# Reshaping an antibody Fv against a Bacillota addiction module antitoxin

A tyrosine on one strand of this Bacillota addiction module antitoxin offered a binder both a backbone to pair with and an aromatic side chain to lean against. To one side lay charged strand residues, and to the other a helical surface where hydrophobic side chains mingled with lysines.

Target sequence: MKMKYRIEYEKSCVKYLKKLDKNTQIRIINAINQLPFGDIKRLQGSTEDYRLRVGQYRVIFSRYEEELLVKIIQISPRGQIYK

Starting Fv: VH: EVQLVESGGGLVQPGGSLRLSCAASGFSFRIYYMNWVRQAPGKGLEWVGEIKTKHRSYTTHYAESVKGRFTISRDDSKNSLYLQMNSLKTEDTAVYYCARGQEYSLGQPPPKNNEDPWGQGTTVTVSS VL: DIVMTQTPLSLSVTPGQPASISCKSSQSLELVEGLTGLNWVLQKPGQSPQRLIYEASKRSSGVPDRFSGSGSGTDFTLKISRVEAEDVGVYYCMQDYDLYTFGQGTKLEIK

The two are predicted to dock like this:
Amino acid sequence: MKMKYRIEYEKSCVKYLKKLDKNTQIRIINAINQLPFGDIKRLQGSTEDYRLRVGQYRVIFSRYEEELLVKIIQISPRGQIYK
Amino acid sequence: EVQLVESGGGLVQPGGSLRLSCAASGFSFRIYYMNWVRQAPGKGLEWVGEIKTKHRSYTTHYAESVKGRFTISRDDSKNSLYLQMNSLKTEDTAVYYCARGQEYSLGQPPPKNNEDPWGQGTTVTVSS
Amino acid sequence: DIVMTQTPLSLSVTPGQPASISCKSSQSLELVEGLTGLNWVLQKPGQSPQRLIYEASKRSSGVPDRFSGSGSGTDFTLKISRVEAEDVGVYYCMQDYDLYTFGQGTKLEIK
Repeated sequence: MKMKYRIEYEKSCVKYLKKLDKNTQIRIINAINQLPFGDIKRLQGSTEDYRLRVGQYRVIFSRYEEELLVKIIQISPRGQIYK
Repeated sequence: EVQLVESGGGLVQPGGSLRLSCAASGFSFRIYYMNWVRQAPGKGLEWVGEIKTKHRSYTTHYAESVKGRFTISRDDSKNSLYLQMNSLKTEDTAVYYCARGQEYSLGQPPPKNNEDPWGQGTTVTVSS
Repeated sequence: DIVMTQTPLSLSVTPGQPASISCKSSQSLELVEGLTGLNWVLQKPGQSPQRLIYEASKRSSGVPDRFSGSGSGTDFTLKISRVEAEDVGVYYCMQDYDLYTFGQGTKLEIK
């Protein structure tokens, strides 16, 4: 049986998704559930953090190998800088 | 296997200070928000505050009743959560619990070890 | 602040009979895709709180199936299909939609 990463969302990401229309919510969630497939790039200066591009949106996630866990930590429009 | 153990409670006079600790084990402490919750004698549960993860710059939020007097901090290298309580009042008398914050899993089944870990509490008594 | 209101505040039940506790929030606790920020917590006498139900209707590990949660939006219910002596304690609803807020608690006793 293959080991599979569990996907967890930080609360802020779930609240952000709620603000989007339903079709966009579904598209982003489906893209996340298909990880590691997709338009993925490792963030500069990080060993655990990645960016997934979904249309006009950027998903920042952290990968925790020891926990077999992917944590979704930010969802934002492309080209936007969030703190 | 998931455990949270609070310590540092005691008797203190009004206006005094006290620092509580919470030792975490059995899970990856650094990736979860953490909370303090208290229960005054004979009363219900009251949320005290939250501290977020390193990715959120350890941002904190507090209940209005403790804002400005209490400070939450954490040390991820020691799997430890702290509550610094200053300017204590008699109404701060309570059992203090630490609790792990909930994360969300969209479209996935919960893990088999999905426990809601609460500590066993540490008692703070603020009295002359 | 999201206010959580429980009814009744006290309940006395004959063993083997059902019990029902209501919780109403001052605003909707719905997140996305039916994900609801509503939990039920039990504090048995002399013990720490323990979570029974999360996401309005999902049982935590080890919780007997006689406990069930239902509801959506602002109105939620915890049901115990057949109350047992070990079920005594205080039941709290708690929202984790925006920070955390607890209901007043419902004390369940055996007649």

Every structure here was computed, and every gain, loss or tie is likewise an estimate rather than a measurement. Binder residues carry H: or L: for the heavy or light chain, target residues have no prefix, and numbering is sequential along each chain.

At the start, CDR-H3 ran along the strand bearing that tyrosine, Y9. CDR-H1 and CDR-H2 reached toward E10, Y64 and I73, while the light chain covered the helix around V14.

## Trial 1

H:R56→N, in CDR-H2, left the ranking about the same. The arginine had formed a salt bridge with E10 and hydrogen bonds to S12 and the I73 backbone, whereas asparagine simply hydrogen-bonded to E10. A neutral polar partner apparently sufficed, but the starting Fv remained the working design.

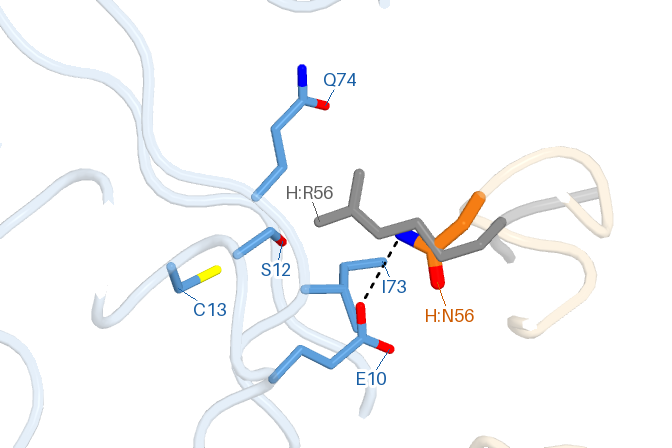
H:R56→N near E10, S12 and I73, with the old side chain in gray, the new one in orange and target residues in blue. Only one of the repeated predictions is pictured each time, with dashes for its possible hydrogen bonds; the description keeps to bonds found in a majority of the models.

## Trial 2

H:S105→R / L:E33→F had no appreciable predicted effect. In CDR-H3, arginine traded the serine's hydrogen bond to R6 for a salt bridge with E8, bringing its own positive charge close to R6. In CDR-L1, phenylalanine settled against I26 and I29, which the glutamate had only grazed. Gains and costs may have cancelled, and neither swap was kept.

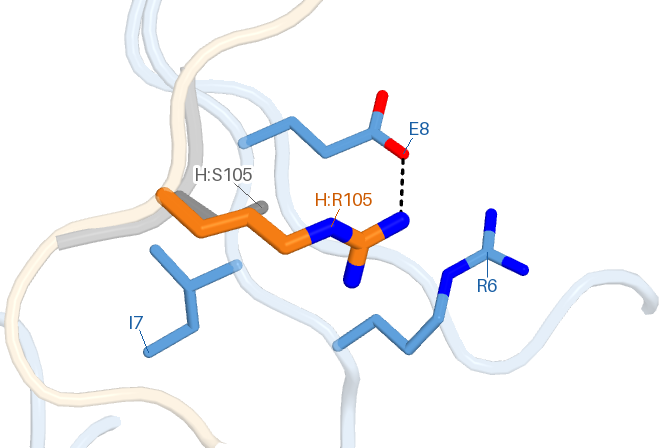
H:S105→R beside R6, I7 and E8.

## Trial 3

With H:Y33→F, the Fv ranked level with the working design, which stayed unchanged. Removing the hydroxyl from this CDR-H1 ring removed its hydrogen bond to E10 and left only a glancing contact. That bond seemed to be worth little, perhaps because water can serve a glutamate just as well.

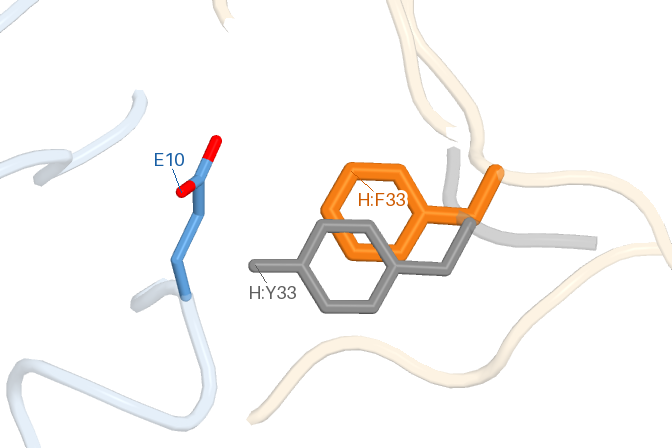
H:Y33→F next to E10.

## Trial 4

H:L106→Q ranked lower and was dropped. The CDR-H3 leucine had nestled against Y9 and I29, spanning strand and helix, while glutamine merely brushed that surface. L:V32 also lost contact with K18. A polar amide was probably a poor substitute in so hydrophobic a spot.

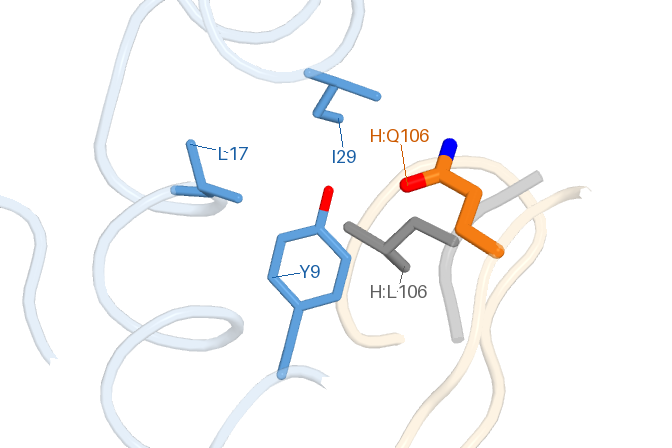
H:L106→Q among Y9, L17 and I29.

## Trial 5

The predicted effect of H:Y32→R was positive, and the swap entered the working design. Its own contacts did not explain why, since the tyrosine had skimmed E8 and K71 and the arginine only skimmed K71. Elsewhere in CDR-H1, H:R30 gained a salt bridge with E67 and H:I31 met L69, so the benefit may have come indirectly, through the way the loop sat.

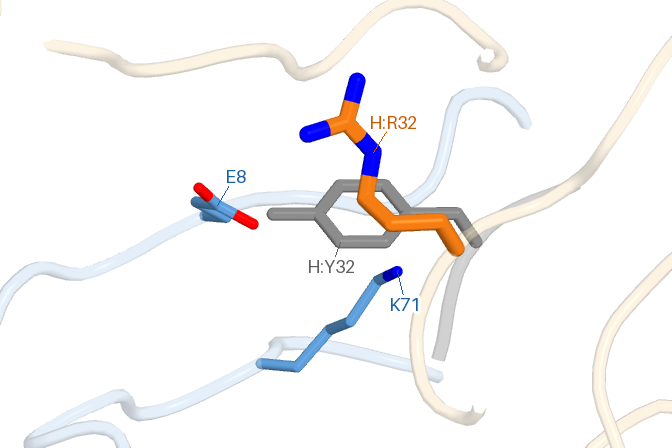
H:Y32→R with E8 and K71.

## Trial 6

H:L106→P made little difference to the ranking and was not retained. Proline lay against Y9 and I29 as leucine had. Around it, H:T53 and H:S105 gained hydrogen bonds, while salt bridges to E67 and K22 disappeared. Set beside the glutamine result, this suggested that nonpolar contact mattered more here than leucine's exact shape.

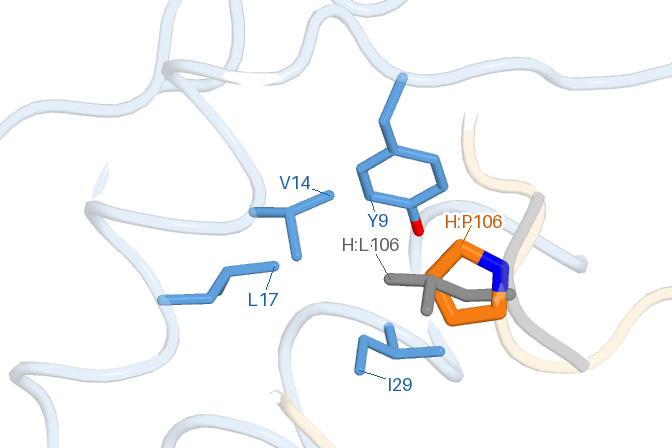
H:L106→P amid Y9, V14, L17 and I29.

## Trial 7

H:L106→M / H:Q108→L ranked below the working design. Methionine preserved the contacts with Y9 and I29 and reached V14 too. The new leucine still touched I7 but could not reproduce the glutamine's hydrogen bond to its backbone, and H:S105 and H:P109 lost their bonds to R6. A weakened polar network along the strand was a plausible cause, though neither swap was tested alone.

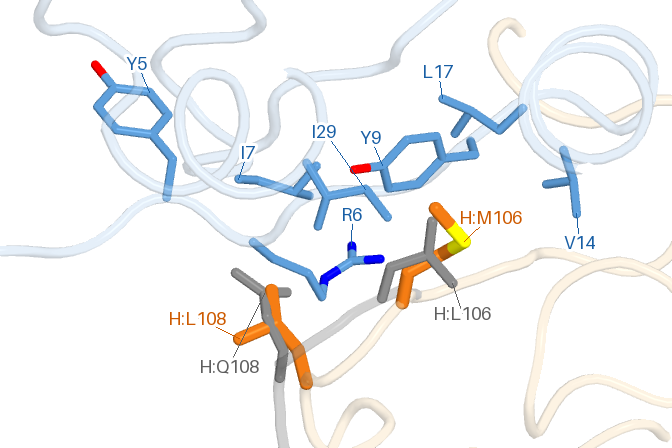
H:L106→M / H:Q108→L with R6, I7, Y9, V14 and I29.

## Trial 8

For H:R56→N / H:S105→Y, the predicted effect was neutral, and the working design stood. Asparagine again replaced the salt bridge to E10 with a hydrogen bond. Tyrosine gave up the serine's bond to R6, lay across R6 and E8, and hydrogen-bonded to E8. As with arginine earlier, a larger side chain seemed to fit at H:105 without evident advantage.

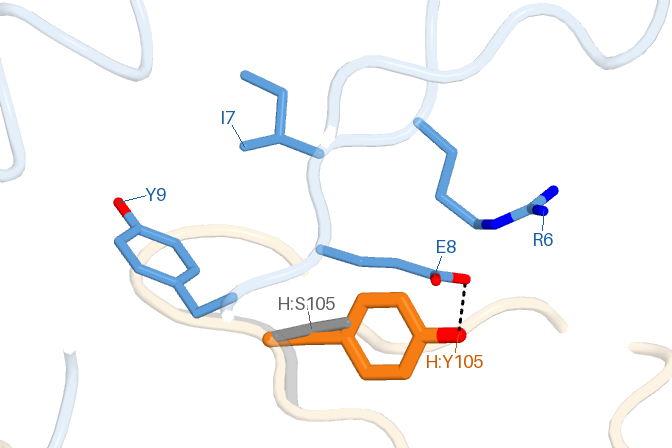
H:S105→Y alongside R6, I7, E8 and Y9.

## Trial 9

H:P109→L had a negative predicted effect and was discarded. Leucine found K4, but the backbone hydrogen bond from this position to R6 was lost, as were CDR-H1 contacts with E67 and L69. Proline restricts backbone rotation, so it may have held CDR-H3 in a shape that suited the wider interface.

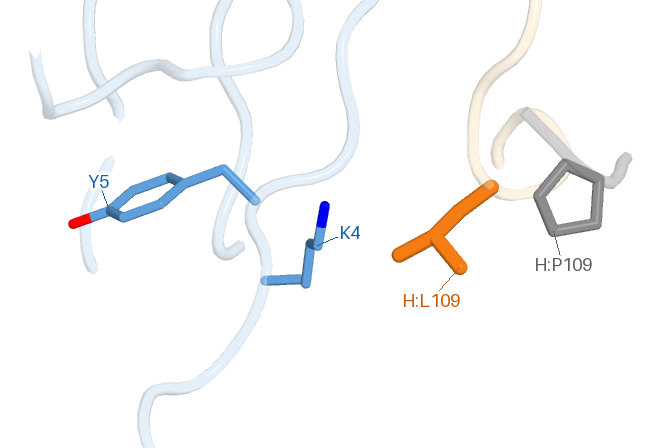
H:P109→L near K4 and Y5, with the old binder superimposed on the new pose.

## Trial 10

The Fv carrying H:S105→Y / L:E33→P ranked lower. Tyrosine made the same contacts as in trial 8. Proline removed the salt bridge that L:E33 formed with K22 in the working design and scarcely reached Q25, while H:Y33 let go of E10. Because the tyrosine had been tolerated in another pairing, suspicion fell on the proline, through either the lost charge or a constrained CDR-L1 backbone.

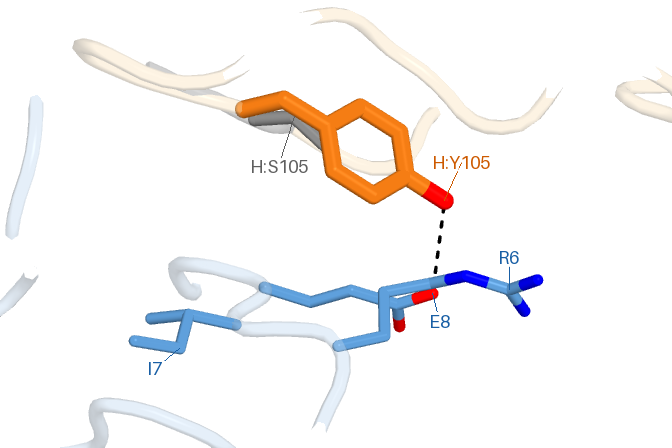
H:S105→Y against R6, I7 and E8.

## Trial 11

H:S28→T / H:R56→H ranked higher and became the working design. In CDR-H1, threonine kept the hydrogen bond to E67 and added a backbone-mediated bond to the same residue. Histidine surrendered the arginine's salt bridge and its bond to I73, but both hydrogen-bonded to E10 and rested against it. Either swap could have supplied the gain. As the asparagine had suggested, a full positive charge at H:56 looked dispensable.

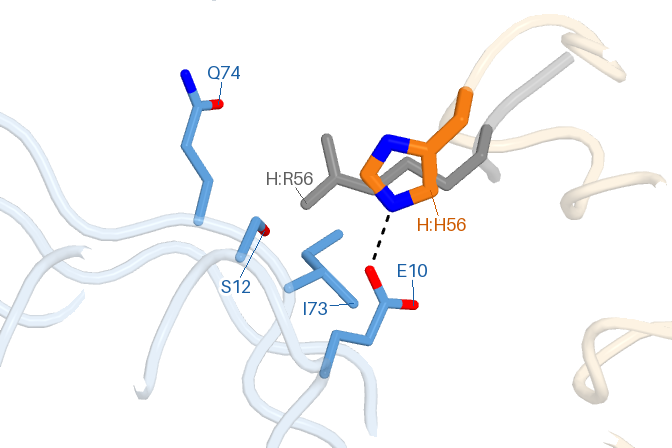
H:R56→H with E10, S12, I73 and Q74.

## Trial 12

L:L31→I ranked far lower and was rejected. The CDR-L1 leucine had touched V14 and K15, whereas isoleucine held only V14. Over in CDR-H3, H:S105, H:Q108 and H:P109 lost their hydrogen bonds to R6 and I7. Isoleucine branches closer to the backbone, and that small difference in shape may have disturbed the seating of the whole Fv.

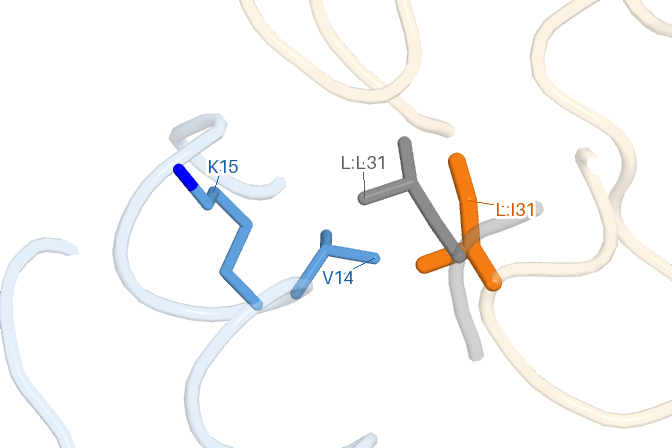
L:L31→I beside V14 and K15.

## Trial 13

L:V32→Y / L:Y97→R came out about even and was not carried forward. Tyrosine exchanged the valine's contact with V14 for I29 and a hydrogen bond to Q25, retaining L17 and K18. In CDR-L3, arginine added a backbone hydrogen bond to K11 but placed a positive charge near K15. That repulsion may have offset whatever the new contacts offered.

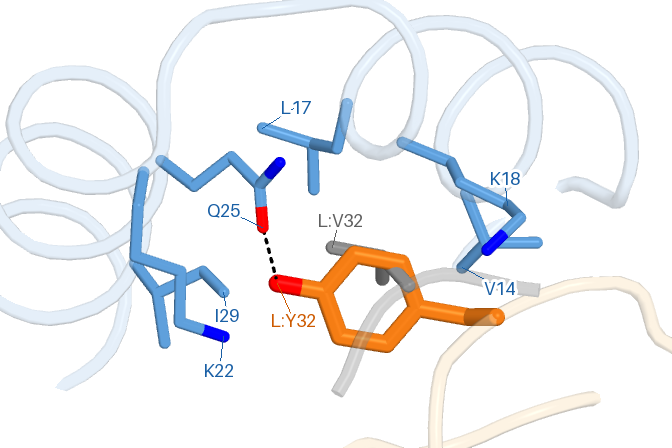
L:V32→Y among V14, L17, K18, Q25 and I29.

## Trial 14

The predicted effect of H:Y104→R was negative, so the tyrosine stayed. Main-chain pairing with Y9 survived, as did contact with V14, but the contact with K11 went, along with the backbone hydrogen bond between L:D96 and K11. An aromatic ring can lie along a lysine's aliphatic stem, and a positively charged arginine was probably a less welcome neighbour.

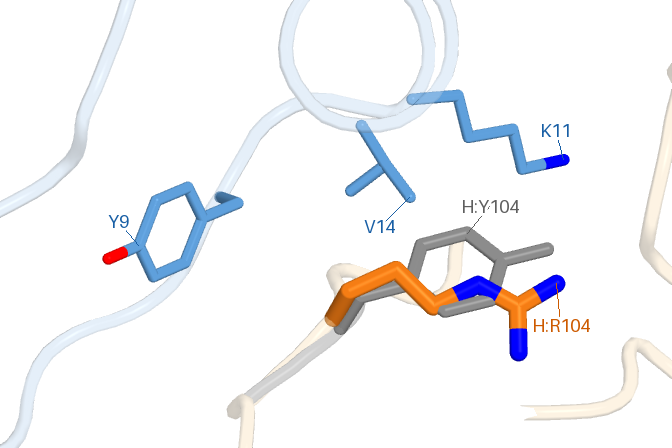
H:Y104→R with Y9, K11 and V14.

## Trial 15

H:Y33→F / L:L31→M ranked higher, and both swaps joined the working design. Phenylalanine stayed against E10 without the hydrogen bond. Methionine covered V14 and K15 as leucine had, while L:E30 gained a salt bridge with K18 and L:V32 a main-chain hydrogen bond with V14. Since H:Y33→F alone had been neutral in an earlier background, methionine was the likelier contributor, its flexible, unbranched chain perhaps letting CDR-L1 settle onto the helix.

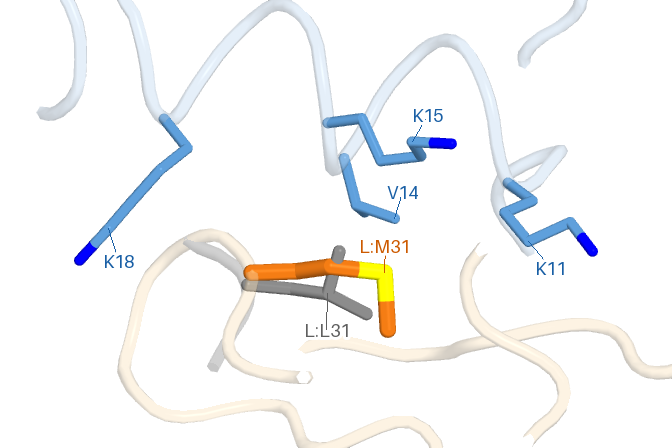
L:L31→M near K11, V14, K15 and K18.

## Trial 16

H:E103→I left the ranking essentially unchanged and was not adopted. The CDR-H3 glutamate had formed a salt bridge with K71 while sitting close to the like-charged E8. Isoleucine removed attraction and repulsion together and leaned on E8, which may have amounted to an even trade.

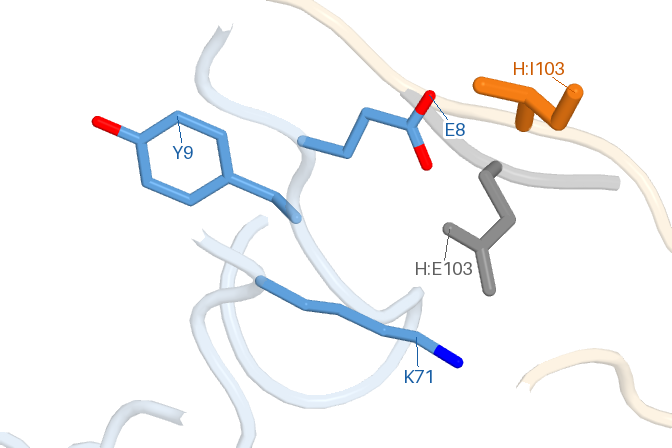
H:E103→I with E8, Y9 and K71.

## Trial 17

H:L106→W / L:M31→Y had a strongly negative predicted effect. Both aromatics kept their predecessors' contacts, with tryptophan adding L17 and tyrosine adding K11. However, H:Y104 came away from V14, H:Q108 no longer lay against R6, and L:E30 lost its salt bridge with K18. The extra bulk may have displaced neighbouring residues, though the blame could not be assigned to either swap.

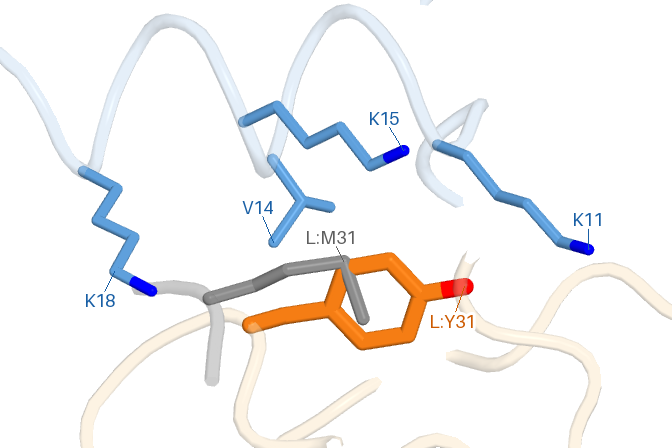
L:M31→Y beside K11, V14, K15 and K18.

## Trial 18

L:V32→D / L:L99→E ranked far below the working design. Valine had fitted among V14, L17, K18 and Q25, but aspartate made only marginal contact and lost the main-chain bond to V14. In CDR-L3, L:99 hardly reached K11 before or after. A carboxylate in the valine's largely nonpolar seat was the more obvious problem, although the trial did not isolate it.

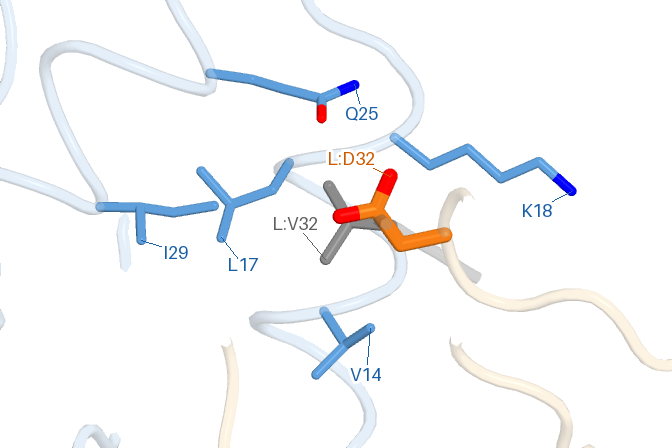
L:V32→D amid V14, L17, K18, Q25 and I29.

## The resulting design

The best design overall came from trial 15 and ranked far higher than the start. It carried H:S28→T / H:Y32→R / H:Y33→F / H:R56→H / L:L31→M, and its interface was predicted with confidence.

Final Fv: VH: EVQLVESGGGLVQPGGSLRLSCAASGFTFRIRFMNWVRQAPGKGLEWVGEIKTKHHSYTTHYAESVKGRFTISRDDSKNSLYLQMNSLKTEDTAVYYCARGQEYSLGQPPPKNNEDPWGQGTTVTVSS VL: DIVMTQTPLSLSVTPGQPASISCKSSQSLEMVEGLTGLNWVLQKPGQSPQRLIYEASKRSSGVPDRFSGSGSGTDFTLKISRVEAEDVGVYYCMQDYDLYTFGQGTKLEIK

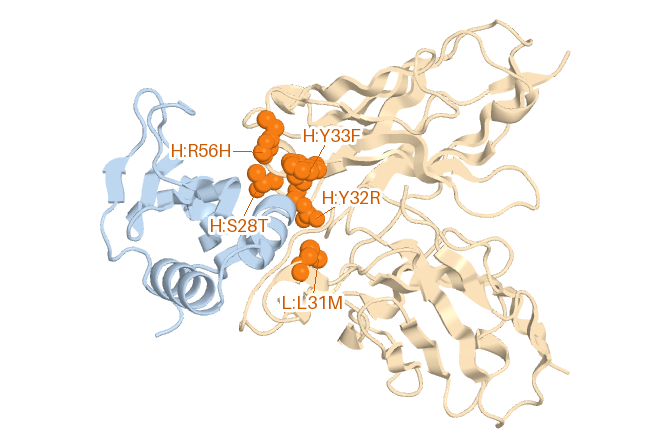
The final complex, with the target in pale blue, the binder in pale orange and side chains that differ from the start as orange spheres.

## What this target wants from a binder

Along the Y9 strand, the predictions favored an intact CDR-H3. That meant tyrosine over arginine at H:104, a modest nonpolar residue such as leucine or proline at H:106 against Y9 and I29, and H:Q108 and H:P109 maintaining hydrogen bonds to I7 and R6.

On the V14 helix, they favored hydrophobic side chains of the right shape. Methionine or leucine suited L:31, where isoleucine fared badly, and valine suited L:32, where tyrosine was tolerated in a paired swap. Flanking glutamates at L:30 and L:33 met K18 and K22.

The polar positions H:33, H:56, H:103 and H:105 were more forgiving. The highest-ranked combination set histidine at H:56 against E10 and threonine at H:28 against E67, with arginine at H:32 apparently helping indirectly.

The predictions argued against glutamine at H:106 and leucine at H:109. Less certainly, because the swaps came in pairs, they also disfavored aspartate at L:32, proline at L:33, and large aromatics at H:106 and L:31 together. Added contact did not by itself raise the ranking, and designs generally fared better when CDR-H3 and CDR-L1 both stayed seated.